Designing a nanobody against a cyanobacterial nucleotidyltransferase

The starting design is a 112-residue nanobody that lies across helices, strands and loops of its target, a nucleotidyltransferase from Cyanobacteriota. All structures and binding outcomes here are computed, and none has been tested in an experiment.

Target: MKIDELLHEKREKILQIAQKHGAYNVRIFDLGVQDKPQLDEEVDFLVNLEPERSLLDQGGLLMELRDLLGCEVYVFTEAGLQEDYRDRVLKEAIPV

Starting design: EVQLVESGGGLVQAGGSLRLSCVASGIDISRLIMAWYRQPPGNERDWVATIADDIAYYADSVKGRFTVSRDNAKNTLYLQMNSLEPEDTATYYCWDYQNRIWGQGTLVTVSS

In silico complex, binder last:
């Protein structure tokens, strides 16, 4: 199953897991990075976190999404994006 | 400049133990999601463990045998590996999810 189809199929569950961890404005993006250890098995999420949410919530979200999707998952906040690609990712990220 | 430097690998008999270290510079690891991955000879890198704040997560293959931890005063991530098996032979890498930085790796060889 292609990643796009998997994300569409699991969309409601993804959003439910995100809400559980206080994450909203759930988006996906493609870094275009070539140094990935496992091609076609990675999903990069961009989220906002509610106030008082912490690294614990971000890590929990990452791990639950990894379990749901069966592939490598990364979860970023806007502040967590490297300066090199922050503007591009913020412009190009699309809602789940 | 952000750098991650792994150490502590070596040759160990099956059933033995090793503790790997990953010393970070240029960033404060206490505010990051960090992980250990390993690359067996001739294979892709496999996820081993992740630590976010004080909570750790483990691959099924290492659960109960490996423990990830951090020492914020030393800016160092650790992987305690117990009950090692030949299948644990790999180059072990630490990984910074936020900056997407790997270290150079440290080789662990587990003999029968």

Numbering is sequential along each chain, with no antibody scheme. The binder's Ile33, Trp47, Thr50, Asp53, Ile55 and Tyr57 cover a helical patch formed by target Leu55, Leu56, Gln58, Met63 and Arg66. In the framework, Tyr37 hydrogen-bonds to target Glu72, and Arg45 meets target Pro37 and Gln38. In CDR3, Trp95 and Tyr97 rest against target Tyr74, while Arg100 forms salt bridges with target Glu42 and Asp44.

Every swap is made in the binder. Each design is built from and compared with the reference, the best design so far.

Where does p.Asp53Gln/p.Arg100Asp land relative to the reference?

Prediction: Far below it. No reliable pose emerges. Asp53 in CDR2 had touched target Leu56, and Arg100 had lain against target Leu31 and Phe76. An aspartate at 100 would face the acids that arginine paired with, so repulsion is plausible, though either swap could contribute.

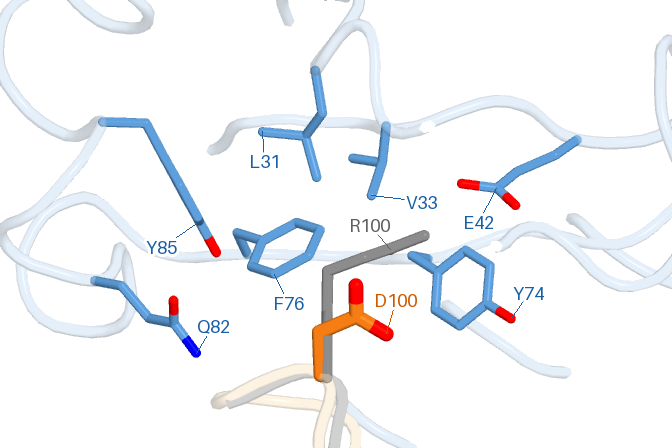
Close-up of p.Arg100Asp laid onto the reference pose, with the old side chain gray, the new one orange and target residues, including Leu31, Glu42 and Phe76, blue. Only one of the repeated predictions is pictured each time, with dashes for its possible hydrogen bonds; the discussion ignores those that don't recur across predictions.

What does p.Thr50Arg do to binding?

Prediction: It severely impairs binding. Thr50 in CDR2 sits against target Met63, and with arginine the model cannot place the binder confidently. A long, charged side chain probably fits poorly against this nonpolar stretch of helix.

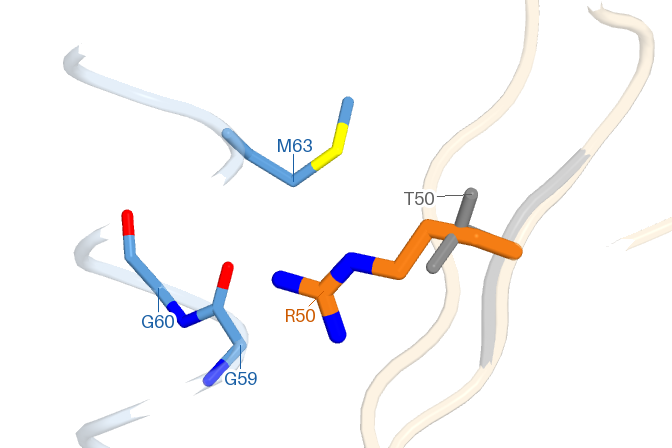
p.Thr50Arg laid onto the reference pose, beside target Gly59, Gly60 and Met63.

Does p.Ser30Ala/p.Arg100Asn reduce affinity for the target?

Prediction: Yes, affinity seems to fall sharply, and the pose is uncertain. Ser30 in CDR1 only grazed target Leu55. The likelier cause is Asn100, which is too short to mimic arginine and has no charge for a salt bridge.

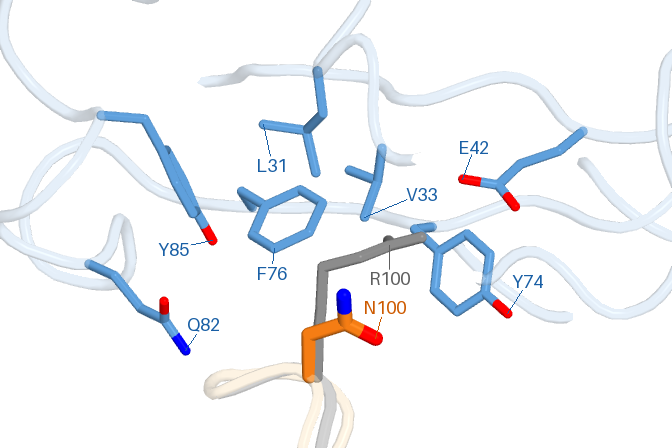
p.Arg100Asn laid onto the reference pose, near target Leu31, Glu42 and Phe76.

Does p.Leu32Thr weaken or strengthen binding?

Prediction: It strengthens binding, and this design becomes the reference. Both residues merely brush target Leu55, while binder Glu44 picks up a distant contact with target Leu39. The local contacts do not explain the gain, although a smaller, more polar residue may suit the CDR1 loop.

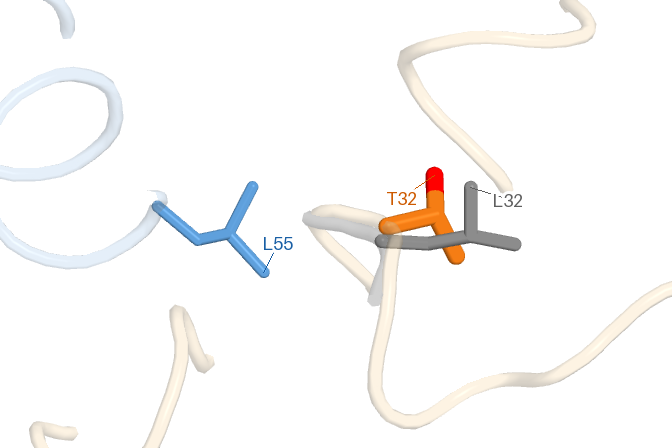
p.Leu32Thr beside target Leu55.

Where does p.Ile55Ala/p.Gln98Leu land relative to the reference?

Prediction: Above it, so both swaps are kept. Ala55 in CDR2 retains just a light touch on target Leu56, and binder Arg45 stops packing against target Pro37. In CDR3, Leu98 skims target Leu55, Gln58, Val75 and Phe76. That largely nonpolar surface may prefer leucine to glutamine, but the two swaps cannot be separated here.

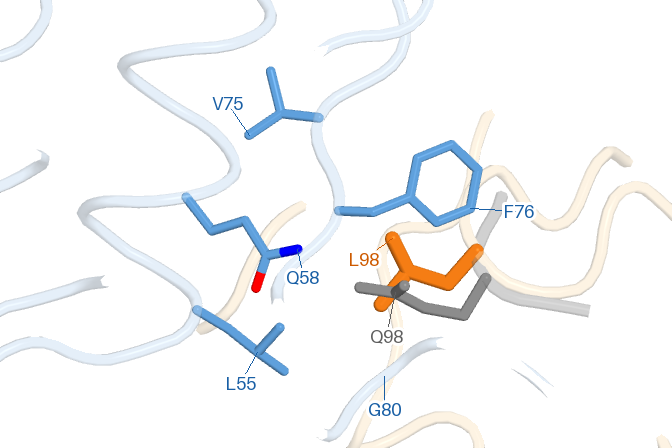
p.Gln98Leu among target Leu55, Gln58, Val75 and Phe76.

What does p.Thr32Ala/p.Tyr97Phe do to binding?

Prediction: It greatly impairs binding. Ala32 still grazes target Leu55, and Phe97 keeps tyrosine's contacts with target Leu62 and Tyr74. Each swap removes a hydroxyl, but the contacts leave the drop unexplained.

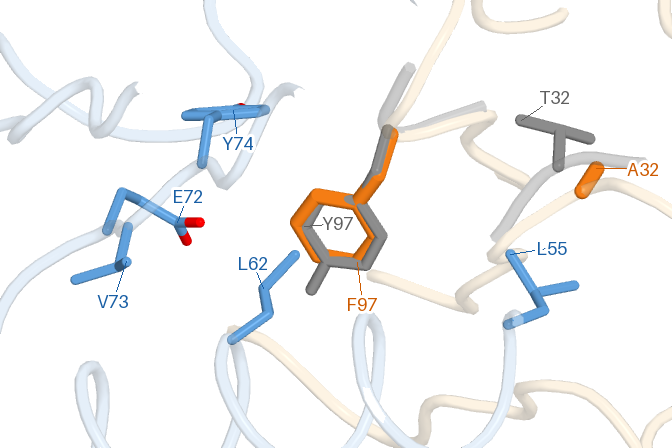
p.Thr32Ala/p.Tyr97Phe with target Leu55, Leu62 and Tyr74.

Does p.Trp95Leu/p.Leu98Lys reduce affinity?

Prediction: Yes, affinity seems much lower, with no dependable pose. Leu95 gives up the broad ring that rested on target Tyr74, and Lys98 brings a charge toward target Val75 and Phe76. Either could undermine CDR3.

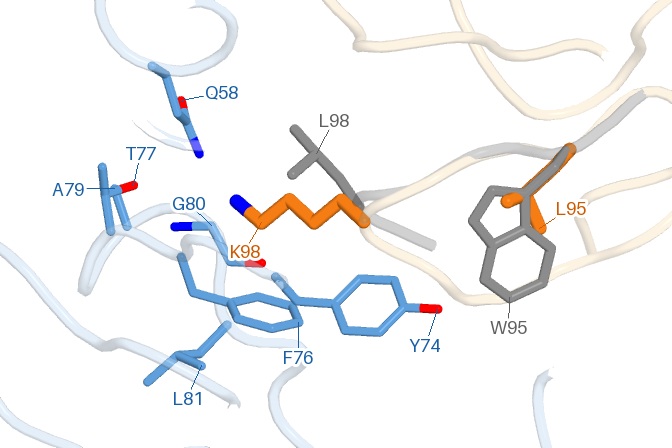
p.Trp95Leu/p.Leu98Lys laid onto the reference pose, near target Gln58, Tyr74 and Phe76.

Does p.Ala52Ile/p.Tyr57Phe weaken or strengthen binding?

Prediction: It weakens binding greatly. In CDR2, Ile52 presses against target Leu55, Leu56 and Gly59, which alanine scarcely reached, and Phe57 stays on target Met63. However, binder Ile33 loses target Gln58, and binder Asp53 loses target Leu56. The added bulk may push its neighbors off the helix.

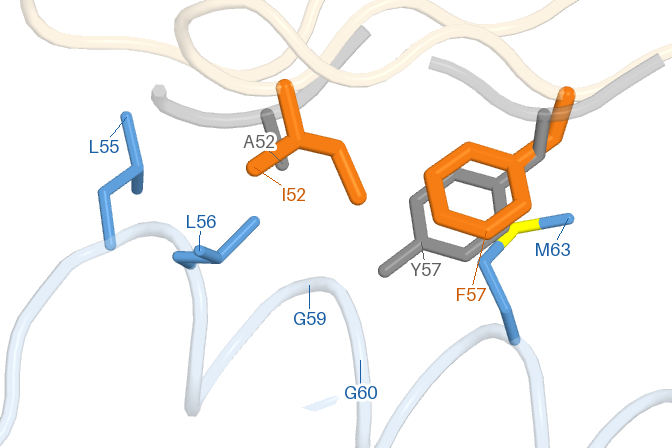
p.Ala52Ile/p.Tyr57Phe against target Leu55, Leu56, Gly59 and Met63.

Where does p.Ile33Gln/p.Arg100Ser land relative to the reference?

Prediction: Far below it, without a credible pose. Ile33 in CDR1 had offered a nonpolar face to target Gln58 and Gly59, and Arg100 had paired with target Glu42 and Asp44. Every replacement of Arg100 so far has fared badly, which suggests that it matters, though each came with another swap.

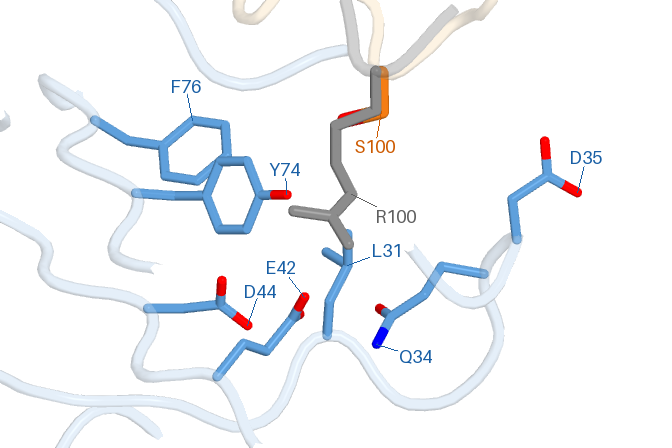
p.Arg100Ser laid onto the reference pose, near target Leu31, Glu42 and Asp44.

What does p.Ala55Thr/p.Leu98Gln do to binding?

Prediction: It strongly impairs binding. Thr55 sits more firmly on target Leu56, while Gln98 loses leucine's light contact with target Leu55 and Val75. This fits a preference for a small residue at binder position 55, a nonpolar one at 98, or both.

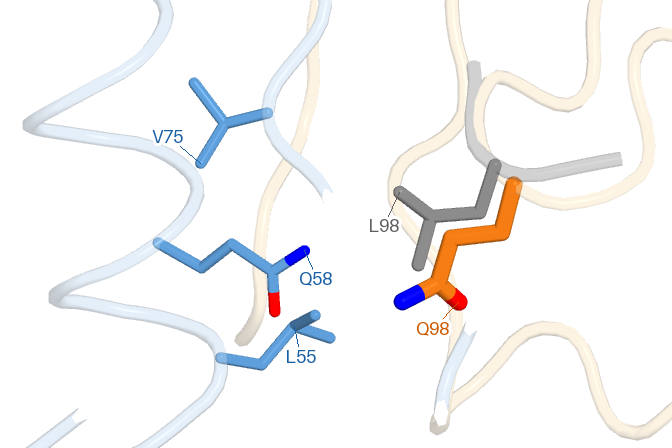
p.Leu98Gln near target Leu55, Gln58 and Val75.

Does p.Tyr97Met/p.Leu98Met reduce affinity?

Prediction: Yes, affinity seems to decrease. Met97 keeps target Leu62 and Tyr74 and adds Val75, and binder Trp95 gains a hydrogen bond to target Tyr74. Met98 drifts from target Gln58 and Val75 toward Gly80, Gln82 and Tyr85, touching them only lightly. That looser fit may outweigh the new contacts.

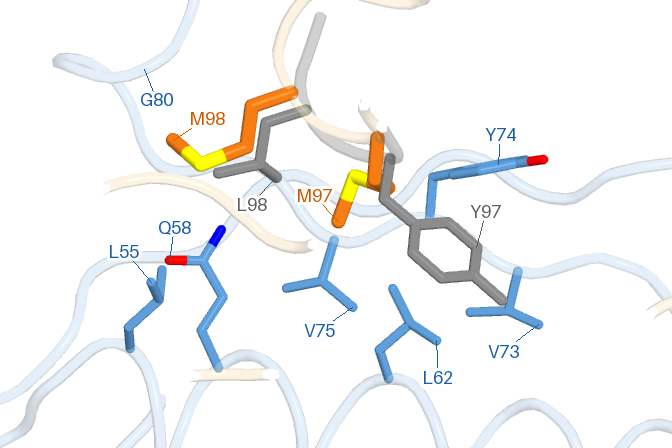
p.Tyr97Met/p.Leu98Met among target Gln58, Leu62, Tyr74 and Val75.

Does p.Thr50Ser/p.Tyr57Thr weaken or strengthen binding?

Prediction: It weakens binding drastically, and the binder has no settled position. Both original side chains lay against target Met63. Shrinking them together probably leaves that hydrophobic residue poorly covered.

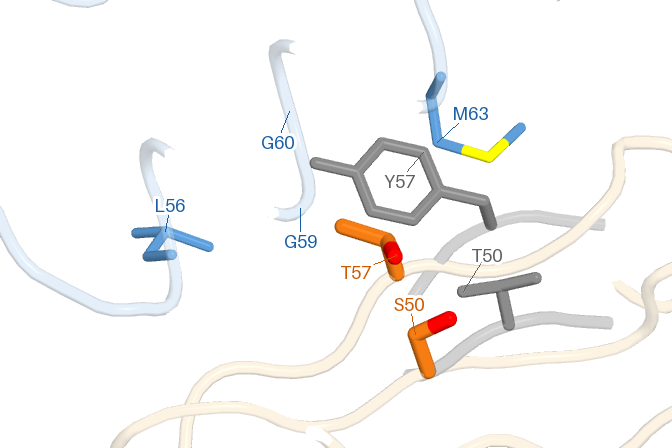
p.Thr50Ser/p.Tyr57Thr laid onto the reference pose, around target Gly59, Gly60 and Met63.

Where does p.Thr32Asp/p.Leu98Ile land relative to the reference?

Prediction: Far below it, even though binder Arg45 regains target Pro37. Asp32 puts a charge near target Leu55, and Ile98 no longer reaches target Leu55, Val75 or Phe76. The charge or isoleucine's different branching could be responsible.

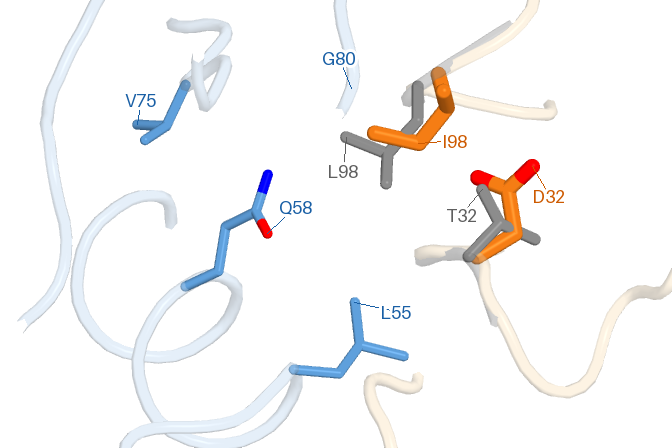
p.Thr32Asp/p.Leu98Ile near target Leu55, Gln58 and Val75.

What does p.Thr32Trp/p.Ala52Trp do to binding?

Prediction: It badly impairs binding, leaving no trustworthy pose. Both small residues had lightly touched target Leu55, with Ala52 also near target Leu56 and Gly59. There is probably too little room for two tryptophans beside this helix.

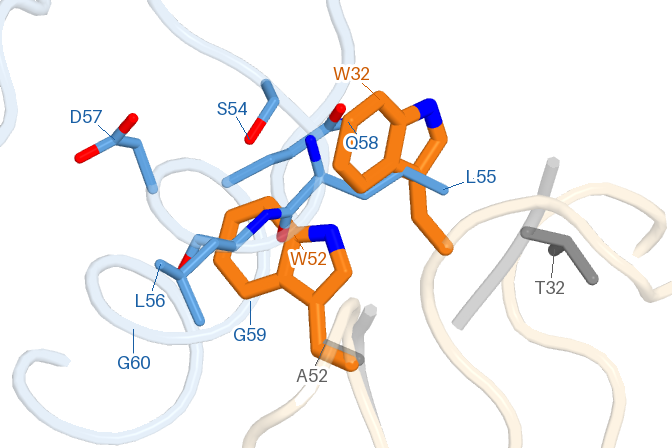
p.Thr32Trp/p.Ala52Trp laid onto the reference pose, by target Leu55, Leu56 and Gly59.

Does p.Ala55Leu reduce affinity?

Prediction: Yes, affinity seems to decrease. The new leucine packs against target Leu56, and binder Arg100 gains a salt bridge with target Asp35, so the contacts do not account for the loss. Because this swap stands alone, it directly supports alanine over leucine here.

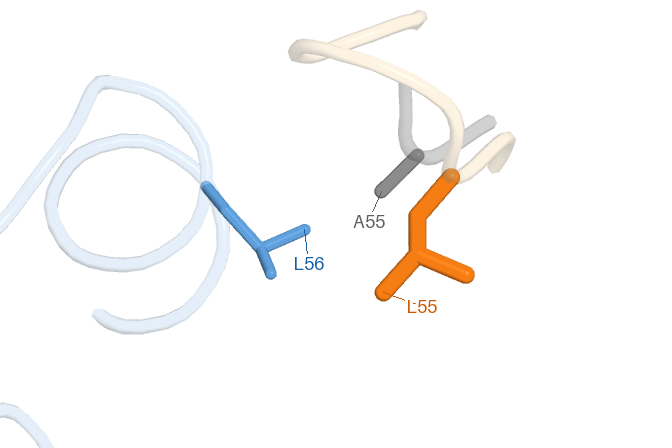
p.Ala55Leu beside target Leu56.

Does p.Arg31Lys/p.Tyr97Met weaken or strengthen binding?

Prediction: It strengthens binding, and both swaps enter the reference. Lys31 in CDR1 grazes target Leu55 as arginine did, and Met97 holds target Leu62 and Tyr74. Binder Trp95 again gains a hydrogen bond to target Tyr74, while binder Arg100 loses target Asp44 and Tyr74. Flexible methionine may let the neighboring rings settle, and Met98 may have held back the earlier Met97 design, but Lys31 could share the credit.

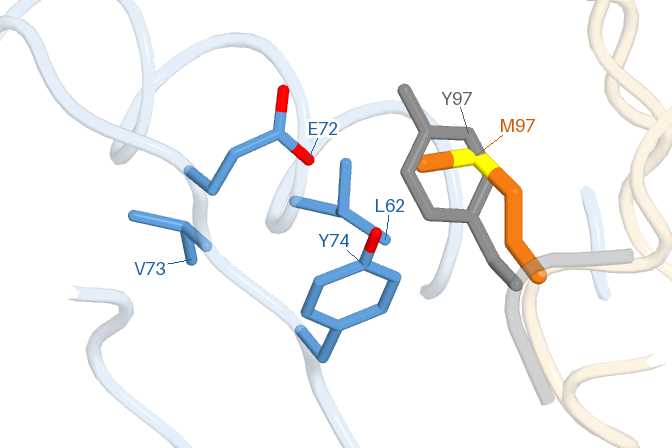
p.Tyr97Met near target Leu62, Glu72 and Tyr74.

Where does p.Thr32Val/p.Met97Tyr land relative to the reference?

Prediction: Below it. Val32 still brushes target Leu55, and Tyr97 meets target Leu62 and Tyr74 as methionine did. Binder Ile33 adds contacts with target Leu55 and Gly59, and binder Leu98 with target Gly80. These gains do not explain the decline, which is consistent with a preference for Thr32, Met97 or both.

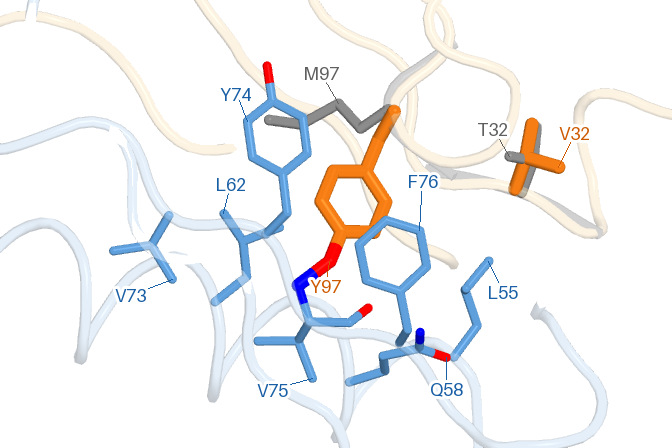
p.Thr32Val/p.Met97Tyr with target Leu55, Leu62 and Tyr74.

The best design overall carries p.Arg31Lys/p.Leu32Thr/p.Ile55Ala/p.Tyr97Met/p.Gln98Leu. It is predicted to bind far better than the starting design, with a confidently modelled interface.

Final design: EVQLVESGGGLVQAGGSLRLSCVASGIDISKTIMAWYRQPPGNERDWVATIADDAAYYADSVKGRFTVSRDNAKNTLYLQMNSLEPEDTATYYCWDMLNRIWGQGTLVTVSS

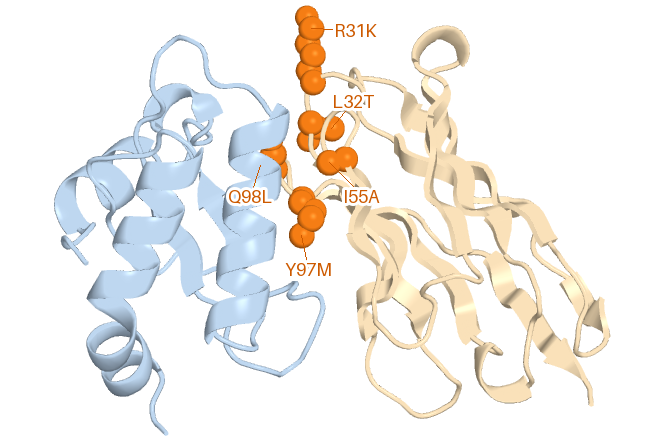
The whole final complex, with the target pale blue, the binder pale orange and side chains that differ from the start shown as orange spheres.

So what does this target want from a binder?

The predictions favor close coverage of its helical patch, with binder Trp47, Thr50 and Tyr57 around target Met63, Ile33 on target Gln58 and Asp53 on target Leu56. Nearby binder residues do best when small: threonine at 32 and alanine at 52 and 55. In CDR3, the predictions favor a large aromatic Trp95 and a flexible, nonpolar Met97 against target Tyr74, leucine at 98 by target Gln58, and a long, positive Arg100 reaching target Glu42. The framework retains hydrogen bonds from Tyr37 to target Glu72 and, through backbone, from Arg45 to target Gln38.

The predictions disfavor arginine at binder position 50, shrinking 50 and 57 together, bulk at 32, 52 or 55, polar residues at 98, and loss of the positive charge at 100. Most of these preferences rest on paired swaps and remain inferences. Extra contacts alone are a poor guide, since several designs gain them and are still predicted to bind less well.